# Nanobody mutations at the surface of a Spiroplasma acyl carrier protein

The target was an acyl carrier protein from an unclassified Spiroplasma.

Target sequence: MNILKELKTLIDTENIRVRVKNITPTTKFAESGIDSLDLVNLAMAIESKHGITIDDATLLSLKEKSVQDFIDVIEKQVAAKNK

Starting nanobody (VHH): QVQLQESGGGLVAAGGSLRLSCAASGNTSLIKIMGWYRQAPGKERELVASIFSDGGTSYADSVKGRFTISRDNAKNTVYLAMASLKPEDTAVYYCAAKLYRGGGGGYYYLRGGIYWGQGTQVTVSS

A model of the two together, with the target as the first chain:
Amino acid sequence: MNILKELKTLIDTENIRVRVKNITPTTKFAESGIDSLDLVNLAMAIESKHGITIDDATLLSLKEKSVQDFIDVIEKQVAAKNK
Amino acid sequence: QVQLQESGGGLVAAGGSLRLSCAASGNTSLIKIMGWYRQAPGKERELVASIFSDGGTSYADSVKGRFTISRDNAKNTVYLAMASLKPEDTAVYYCAAKLYRGGGGGYYYLRGGIYWGQGTQVTVSS
């Protein structure tokens, strides 16, 4: 499971404009050019693929956080689902 | 499937105010987040304000304190109250919505589910 790769693929397929050359785990969403509707769109695609749910409060908070924080949320939810 | 219709744009003097409206119709109960984007000539489209179905809001730094997004659930309408307008706020303003795919949808992660209005022109004269 490579959530970073999935995220980068989705950014490409959804035609999301970013202001950084490379999306890395340390990239903050606020600095990347990824806006709130784009973040919701990306999250919902990943939710659908992995059969998980991320609540709206968590999604709203990620705008101020890093790509690694997003990955951590996804991986935690996938781990919880697979128990 | 929602349809979005913006209104309320126009010409206004710097320092003035406008209120934009975005009326939503169709499967509006599925709307997860709505937002206002703007695009000035020669610039990329940018999100200026958003509101989640639960009421959470977010703003671009360039409009904080001047713009307020709000929602009237009974009318399925989202508003953008714009105050202290500046010439750099001149743009076509677009309403957008992303639908919640909960329940039986099972929708794949393709580009579906972001809906756009046709846009309304806001022109701020100096």
């Amino acid at each position: 499971m490579n959530i970073l790769k999935e995220l980068k693929t989705l950014i490409d397929t959804e035609n999301i404009r970013v202001r950084v050359k490379n999306i890395t785990p340390t990239t903050k969403f606020a600095e990347s050019g990824i806006d709130s509707l784009d973040l919701v769109n990306l999250a919902m695609a990943i939710e659908s693929k992995h059969g998980i749910t991320i609540d709206d409060a968590t999604l709203l908070s990620l705008k101020e956080k890093s790509v690694q924080d997003f990955i951590d949320v996804i991986e935690k939810q996938v781990a919880a689902k697979n128990k | 499937q929602v349809q979005l219709q913006e209104s309320g744009g126009g010409l206004v003097a710097a320092g003035g105010s406008l209120r934009l409206s975005c009326a939503a119709s169709g499967n509006t109960s599925l709307i997860k987040i709505m937002g206002w984007y703007r695009q000035a000539p020669g610039k990329e489209r940018e999100l200026v304000a958003s509101i989640f179905s639960d009421g959470g809001t977010s703003y671009a730094d360039s409009v904080k304190g001047r713009f307020t997004i709000s929602r009237d659930n009974a009318k399925n309408t989202v508003y953008l109250a714009m105050a202290s307008l500046k010439p750099e706020d001149t743009a076509v303003y677009y309403c957008a919505a992303k639908l919640y795919r909960g329940g039986g949808g099972g929708y794949y992660y393709l580009r579906g589910g972001i809906y756009w209005g046709q846009g309304t022109q806001v022109t701020v004269s100096s």

The site was largely helical, with hydrophobic residues such as L37, V40, M44 and L60 set among polar ones such as E14, D35, N41 and D56. Both chains are numbered sequentially, not by an antibody scheme. All structures and effects were computed, and none was measured by experiment. Each candidate was made from, and compared with, the best design so far, called the template. Mutations always refer to the binder.

## Around target A57, M44 and L37

The first candidate carried G56L in CDR2, where glycine only grazed target L60. The mutation gave an improved predicted affinity and was kept. The leucine packed against target D56 and A57, and binder S58 settled against target L60, although binder E44 lost its salt bridge to target R17. The added side chain probably covered surface that glycine had left bare.

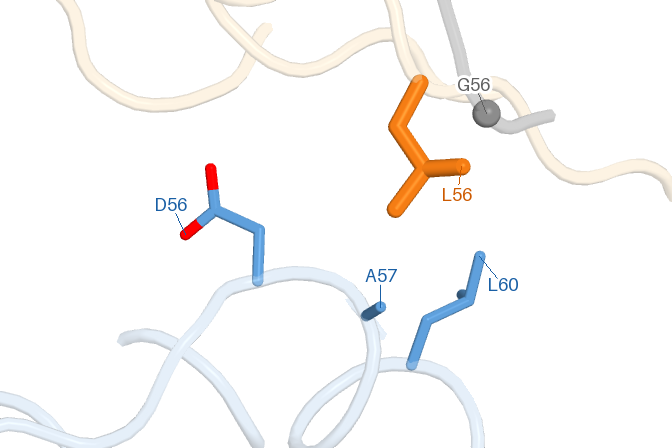
G56L with target D56, A57 and L60, showing the old side chain in gray, the new one in orange and target residues in blue. Each close-up shows one of several predicted models, with close polar atoms joined by dashes; the text follows the consensus of the predictions, so the two can differ.

A96M and R101L were introduced together in CDR3, where the alanine lay marginally against target L37 and the arginine packed on target M44. The predicted outcome was far worse. No reliable binding pose emerged, so neither mutation could be singled out.

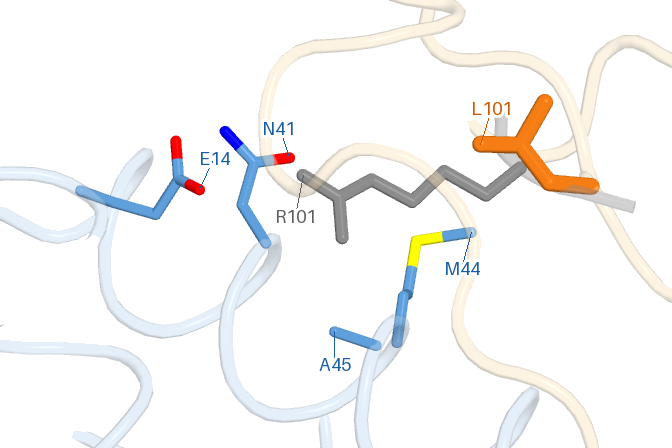
R101L with target E14, N41, M44 and A45.

G35P replaced a CDR1 glycine that scarcely reached target L37. Compared with the template, it was predicted to reduce affinity sharply, and the complex could not be modelled with confidence. Proline may have distorted the binder strand at this position.

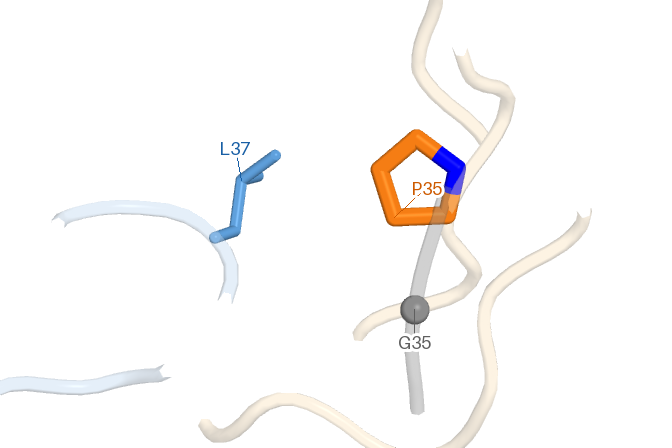
G35P with target L37.

## The surroundings of target D56 and M44

D54S altered a CDR2 aspartate that sat close to the like charge of target D56. Computed affinity improved, and the mutation joined G56L in the template. The serine hydrogen-bonded to target D56, and the salt bridge between binder E44 and target R17 returned. Relief of charge repulsion was a likely contributor.

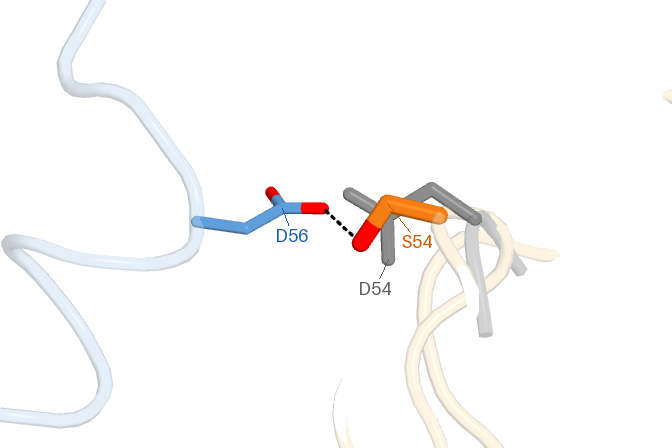
D54S with target D56.

The next candidate combined S54H, which replaced that hydrogen-bonding serine, with Y107E in CDR3, where tyrosine brushed target K49. In a word, the prediction was worse. The histidine hardly engaged target D56, and the glutamate found no steady partner. This comparison alone could not apportion the loss.

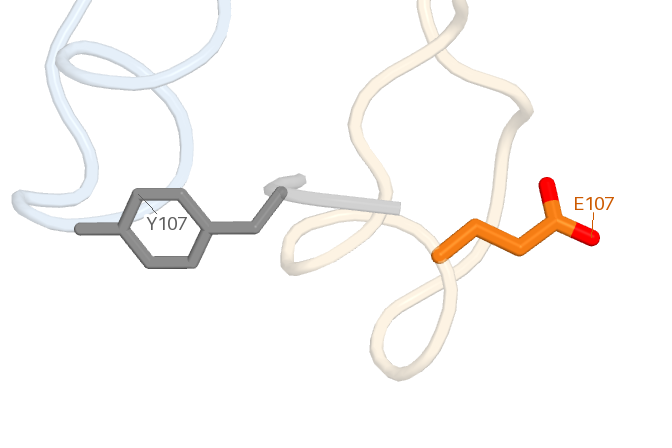
Y107E with the earlier binder overlaid on the new pose and no target residue near enough to draw.

R101Y changed a CDR3 arginine that, in this template, touched target M44 only lightly. It was predicted to preserve affinity and was not adopted. The tyrosine packed against target M44, A45 and S48, but the broader contact brought no evident benefit.

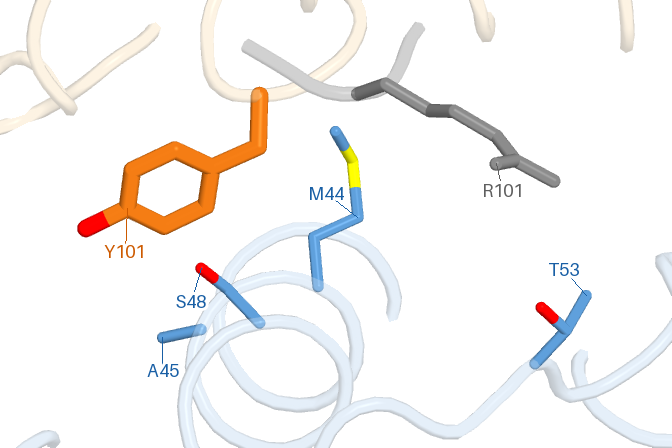
R101Y with target M44, A45, S48 and T53.

S54K replaced the serine bonded to target D56 with a positive residue. Modelled affinity was essentially conserved, and the template stood. The lysine made little contact with target D56 and formed no salt bridge. Since the serine's hydrogen bond proved dispensable here, the earlier gain probably owed more to removing the aspartate.

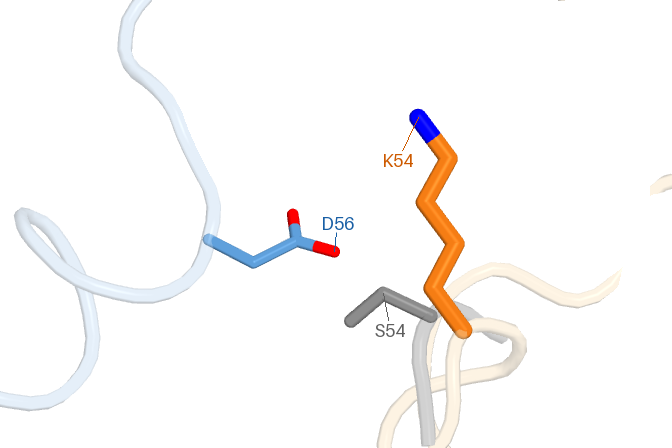
S54K with target D56.

K32N shortened a CDR1 lysine that packed on target V40 and M44 and formed a salt bridge with target D56. The computed result was much worse. Asparagine barely reached any of these residues. Lysine apparently suited this mixed surface by laying its aliphatic stem on the hydrophobic patch while delivering a charge to the aspartate.

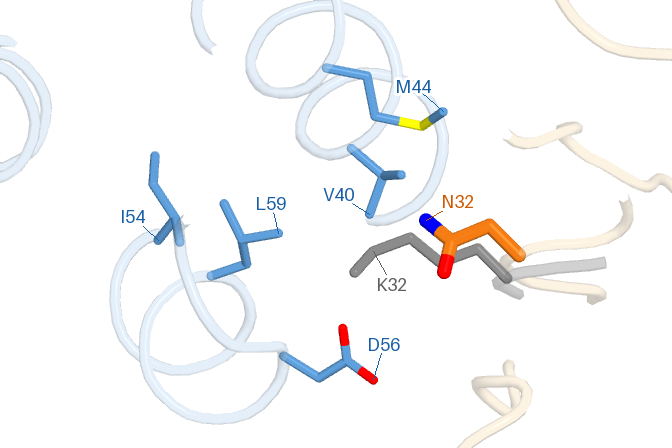
K32N with target V40, M44, I54, D56 and L59.

## Around target K49, L60 and V40

Y107E was then tested alone, replacing the tyrosine that skimmed target K49. It was predicted to leave affinity about unchanged and was not retained. The glutamate again had no stable target contact. This implicated S54H in the earlier paired loss, although the contacts did not explain why histidine would fare worse than lysine.

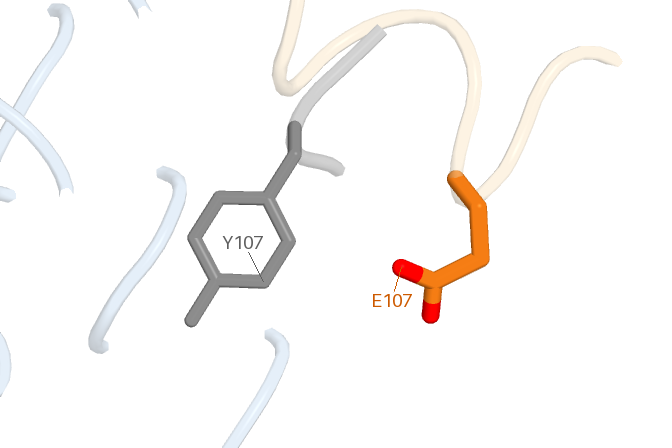
Y107E with the previous binder superposed on the new pose and no target residue within drawing range.

S58R enlarged a CDR2 serine that lay at the edge of target L60. Predicted affinity was severely compromised, and no dependable pose was obtained. A long cationic side chain may have been crowded there or repelled by nearby target K63.

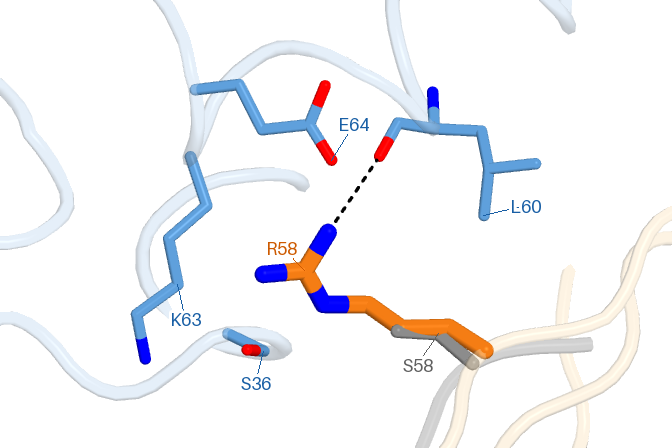
S58R with target S36, L60, K63 and E64.

Y100K replaced a CDR3 tyrosine in slight contact with target M44. The prediction was neutral, and the template was unchanged. Lysine touched target M44 just as lightly, suggesting a peripheral position.

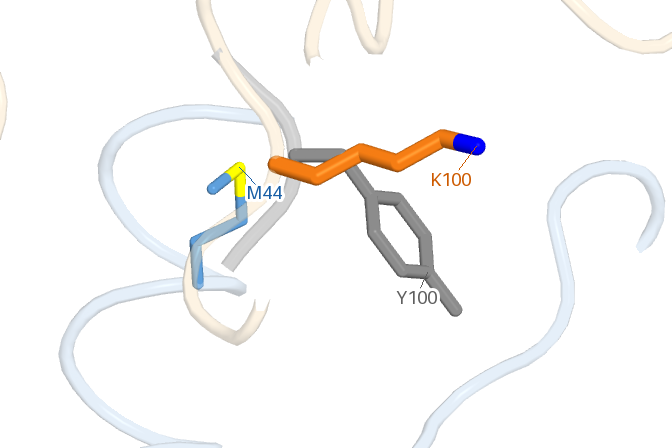
Y100K with target M44.

K32Y and Y107P together replaced the lysine spanning target V40, M44 and D56 and the tyrosine near target K49. The pair was predicted to reduce affinity. Binder Y32 packed on the same target residues, with a hydrogen bond in place of the salt bridge, while P107 made no lasting contact and the pose shifted. Loss of the charge was a plausible cause, consistent with K32N, but the proline could also have contributed.

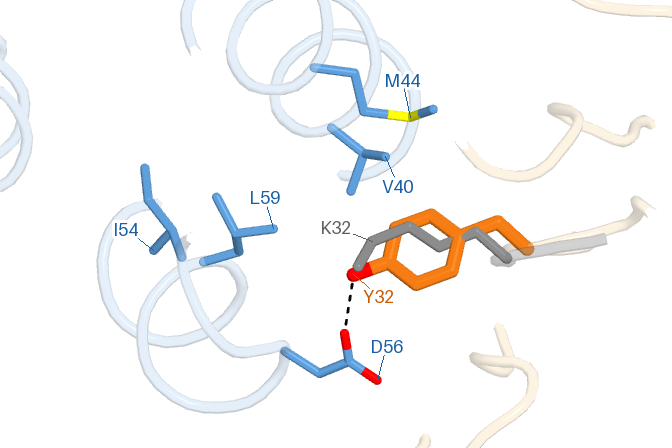
K32Y with target V40, M44, I54, D56 and L59.

## The target surface from L37 to L60

S54L was paired with I114L, replacing the serine bonded to target D56 and a CDR3 isoleucine that grazed target D38. Computed affinity was compromised. Binder L114 packed on target L37, whereas L54 scarcely met target D56. Leucine may have been a poor neighbor for that carboxylate, but the mutations were not separated.

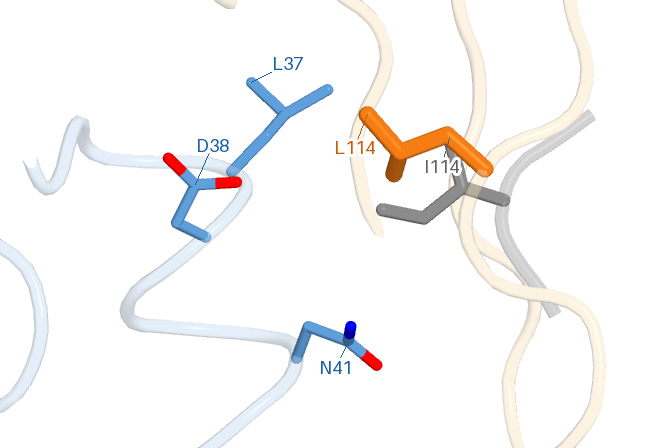
I114L with target L37, D38 and N41.

L110V and I114Y were combined in CDR3, where the leucine packed on target L10, E14 and A45 and the isoleucine lay marginally against target D38. The modelled outcome was better, and both mutations entered the template. Binder V110 made no steady contact, but Y114 packed on target L37 and N41 and hydrogen-bonded to D38, N41 and the backbone of L37. Binder Y109 also gained a hydrogen bond to target E14 and packing on M44. Tyrosine's ring and hydroxyl appeared well matched to this partly polar patch, although the gain could be credited only to the pair.

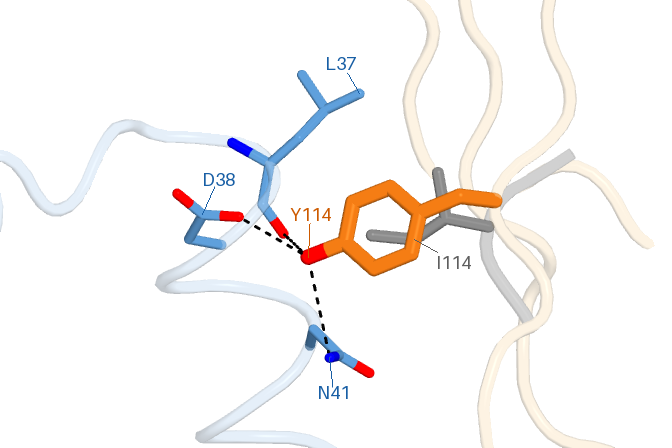
I114Y with target L37, D38 and N41.

F52G removed a CDR2 ring that packed on target V40, D56, L59 and L60. It was predicted to reduce affinity greatly. Glycine made no sustained contact, and new packing of binder L56 on target L60 did not compensate. The ring had probably supplied a central hydrophobic anchor.

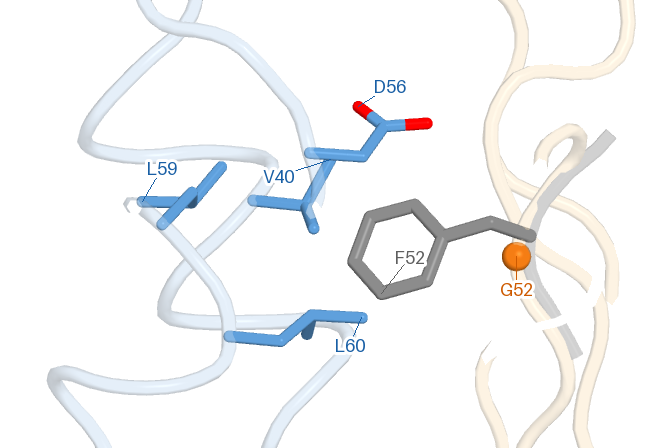
F52G with target V40, D56, L59 and L60.

I33L exchanged a CDR1 isoleucine, packed on target S36, L37 and V40, for its isomer. Predicted affinity fell steeply. Leucine still packed on target L37 and V40 but not S36. Binder R111 also lost its packing on target T13 and its salt bridge to E14, and binder Y114 lost its hydrogen bond to target N41. The altered branching may have changed how the whole binder was seated.

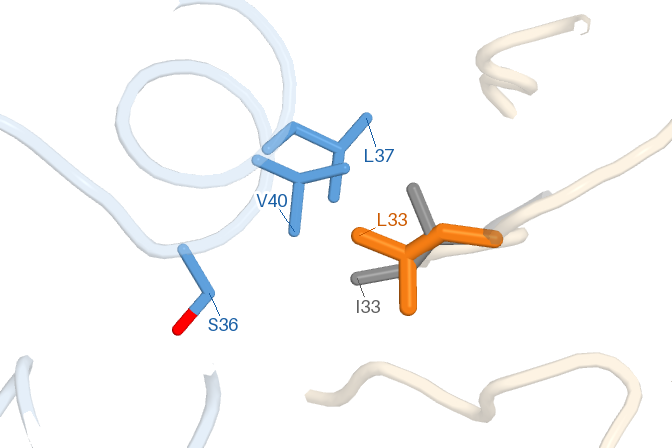
I33L with target S36, L37 and V40.

## The resulting interface

The best design carried D54S, G56L, L110V and I114Y. Its predicted binding was far better than that of the starting nanobody, and its interface was modelled with moderate confidence.

Final sequence: QVQLQESGGGLVAAGGSLRLSCAASGNTSLIKIMGWYRQAPGKERELVASIFSSGLTSYADSVKGRFTISRDNAKNTVYLAMASLKPEDTAVYYCAAKLYRGGGGGYYYVRGGYYWGQGTQVTVSS

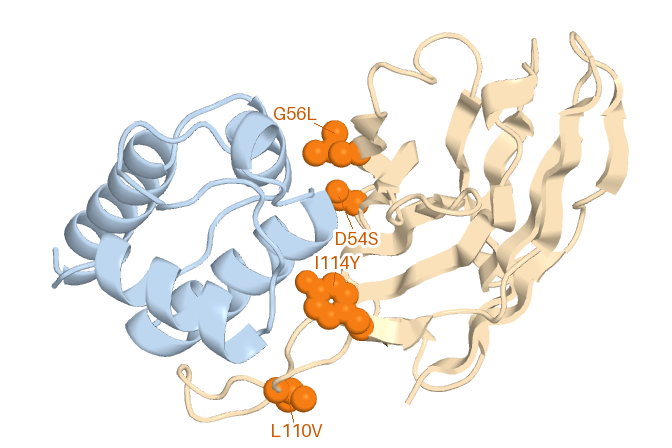
The final complex, with the target in pale blue, the binder in pale orange and side chains differing from the start as orange spheres.

The predictions favored a hydrophobic center, with the ring of binder F52 against target V40, L59 and L60 and the β-branched binder I33 against target S36, L37 and V40. Beside it, they favored a long cationic residue at binder position 32, reaching across target V40 and M44 to D56. In CDR2, serine or lysine suited position 54, and leucine at 56 added packing. In CDR3, tyrosine at 114, accompanied by valine at 110, suited the patch around target L37, D38 and N41. Binder Y37, L47, K98, Y109 and R111 also contacted the target but were never varied.

Binder positions 100, 101 and 107 each tolerated a single substitution without predicted gain. The predictions disfavored an acidic residue at binder position 54, proline at 35, arginine at 58, and loss of the lysine at 32, the isoleucine's shape at 33 or the ring at 52.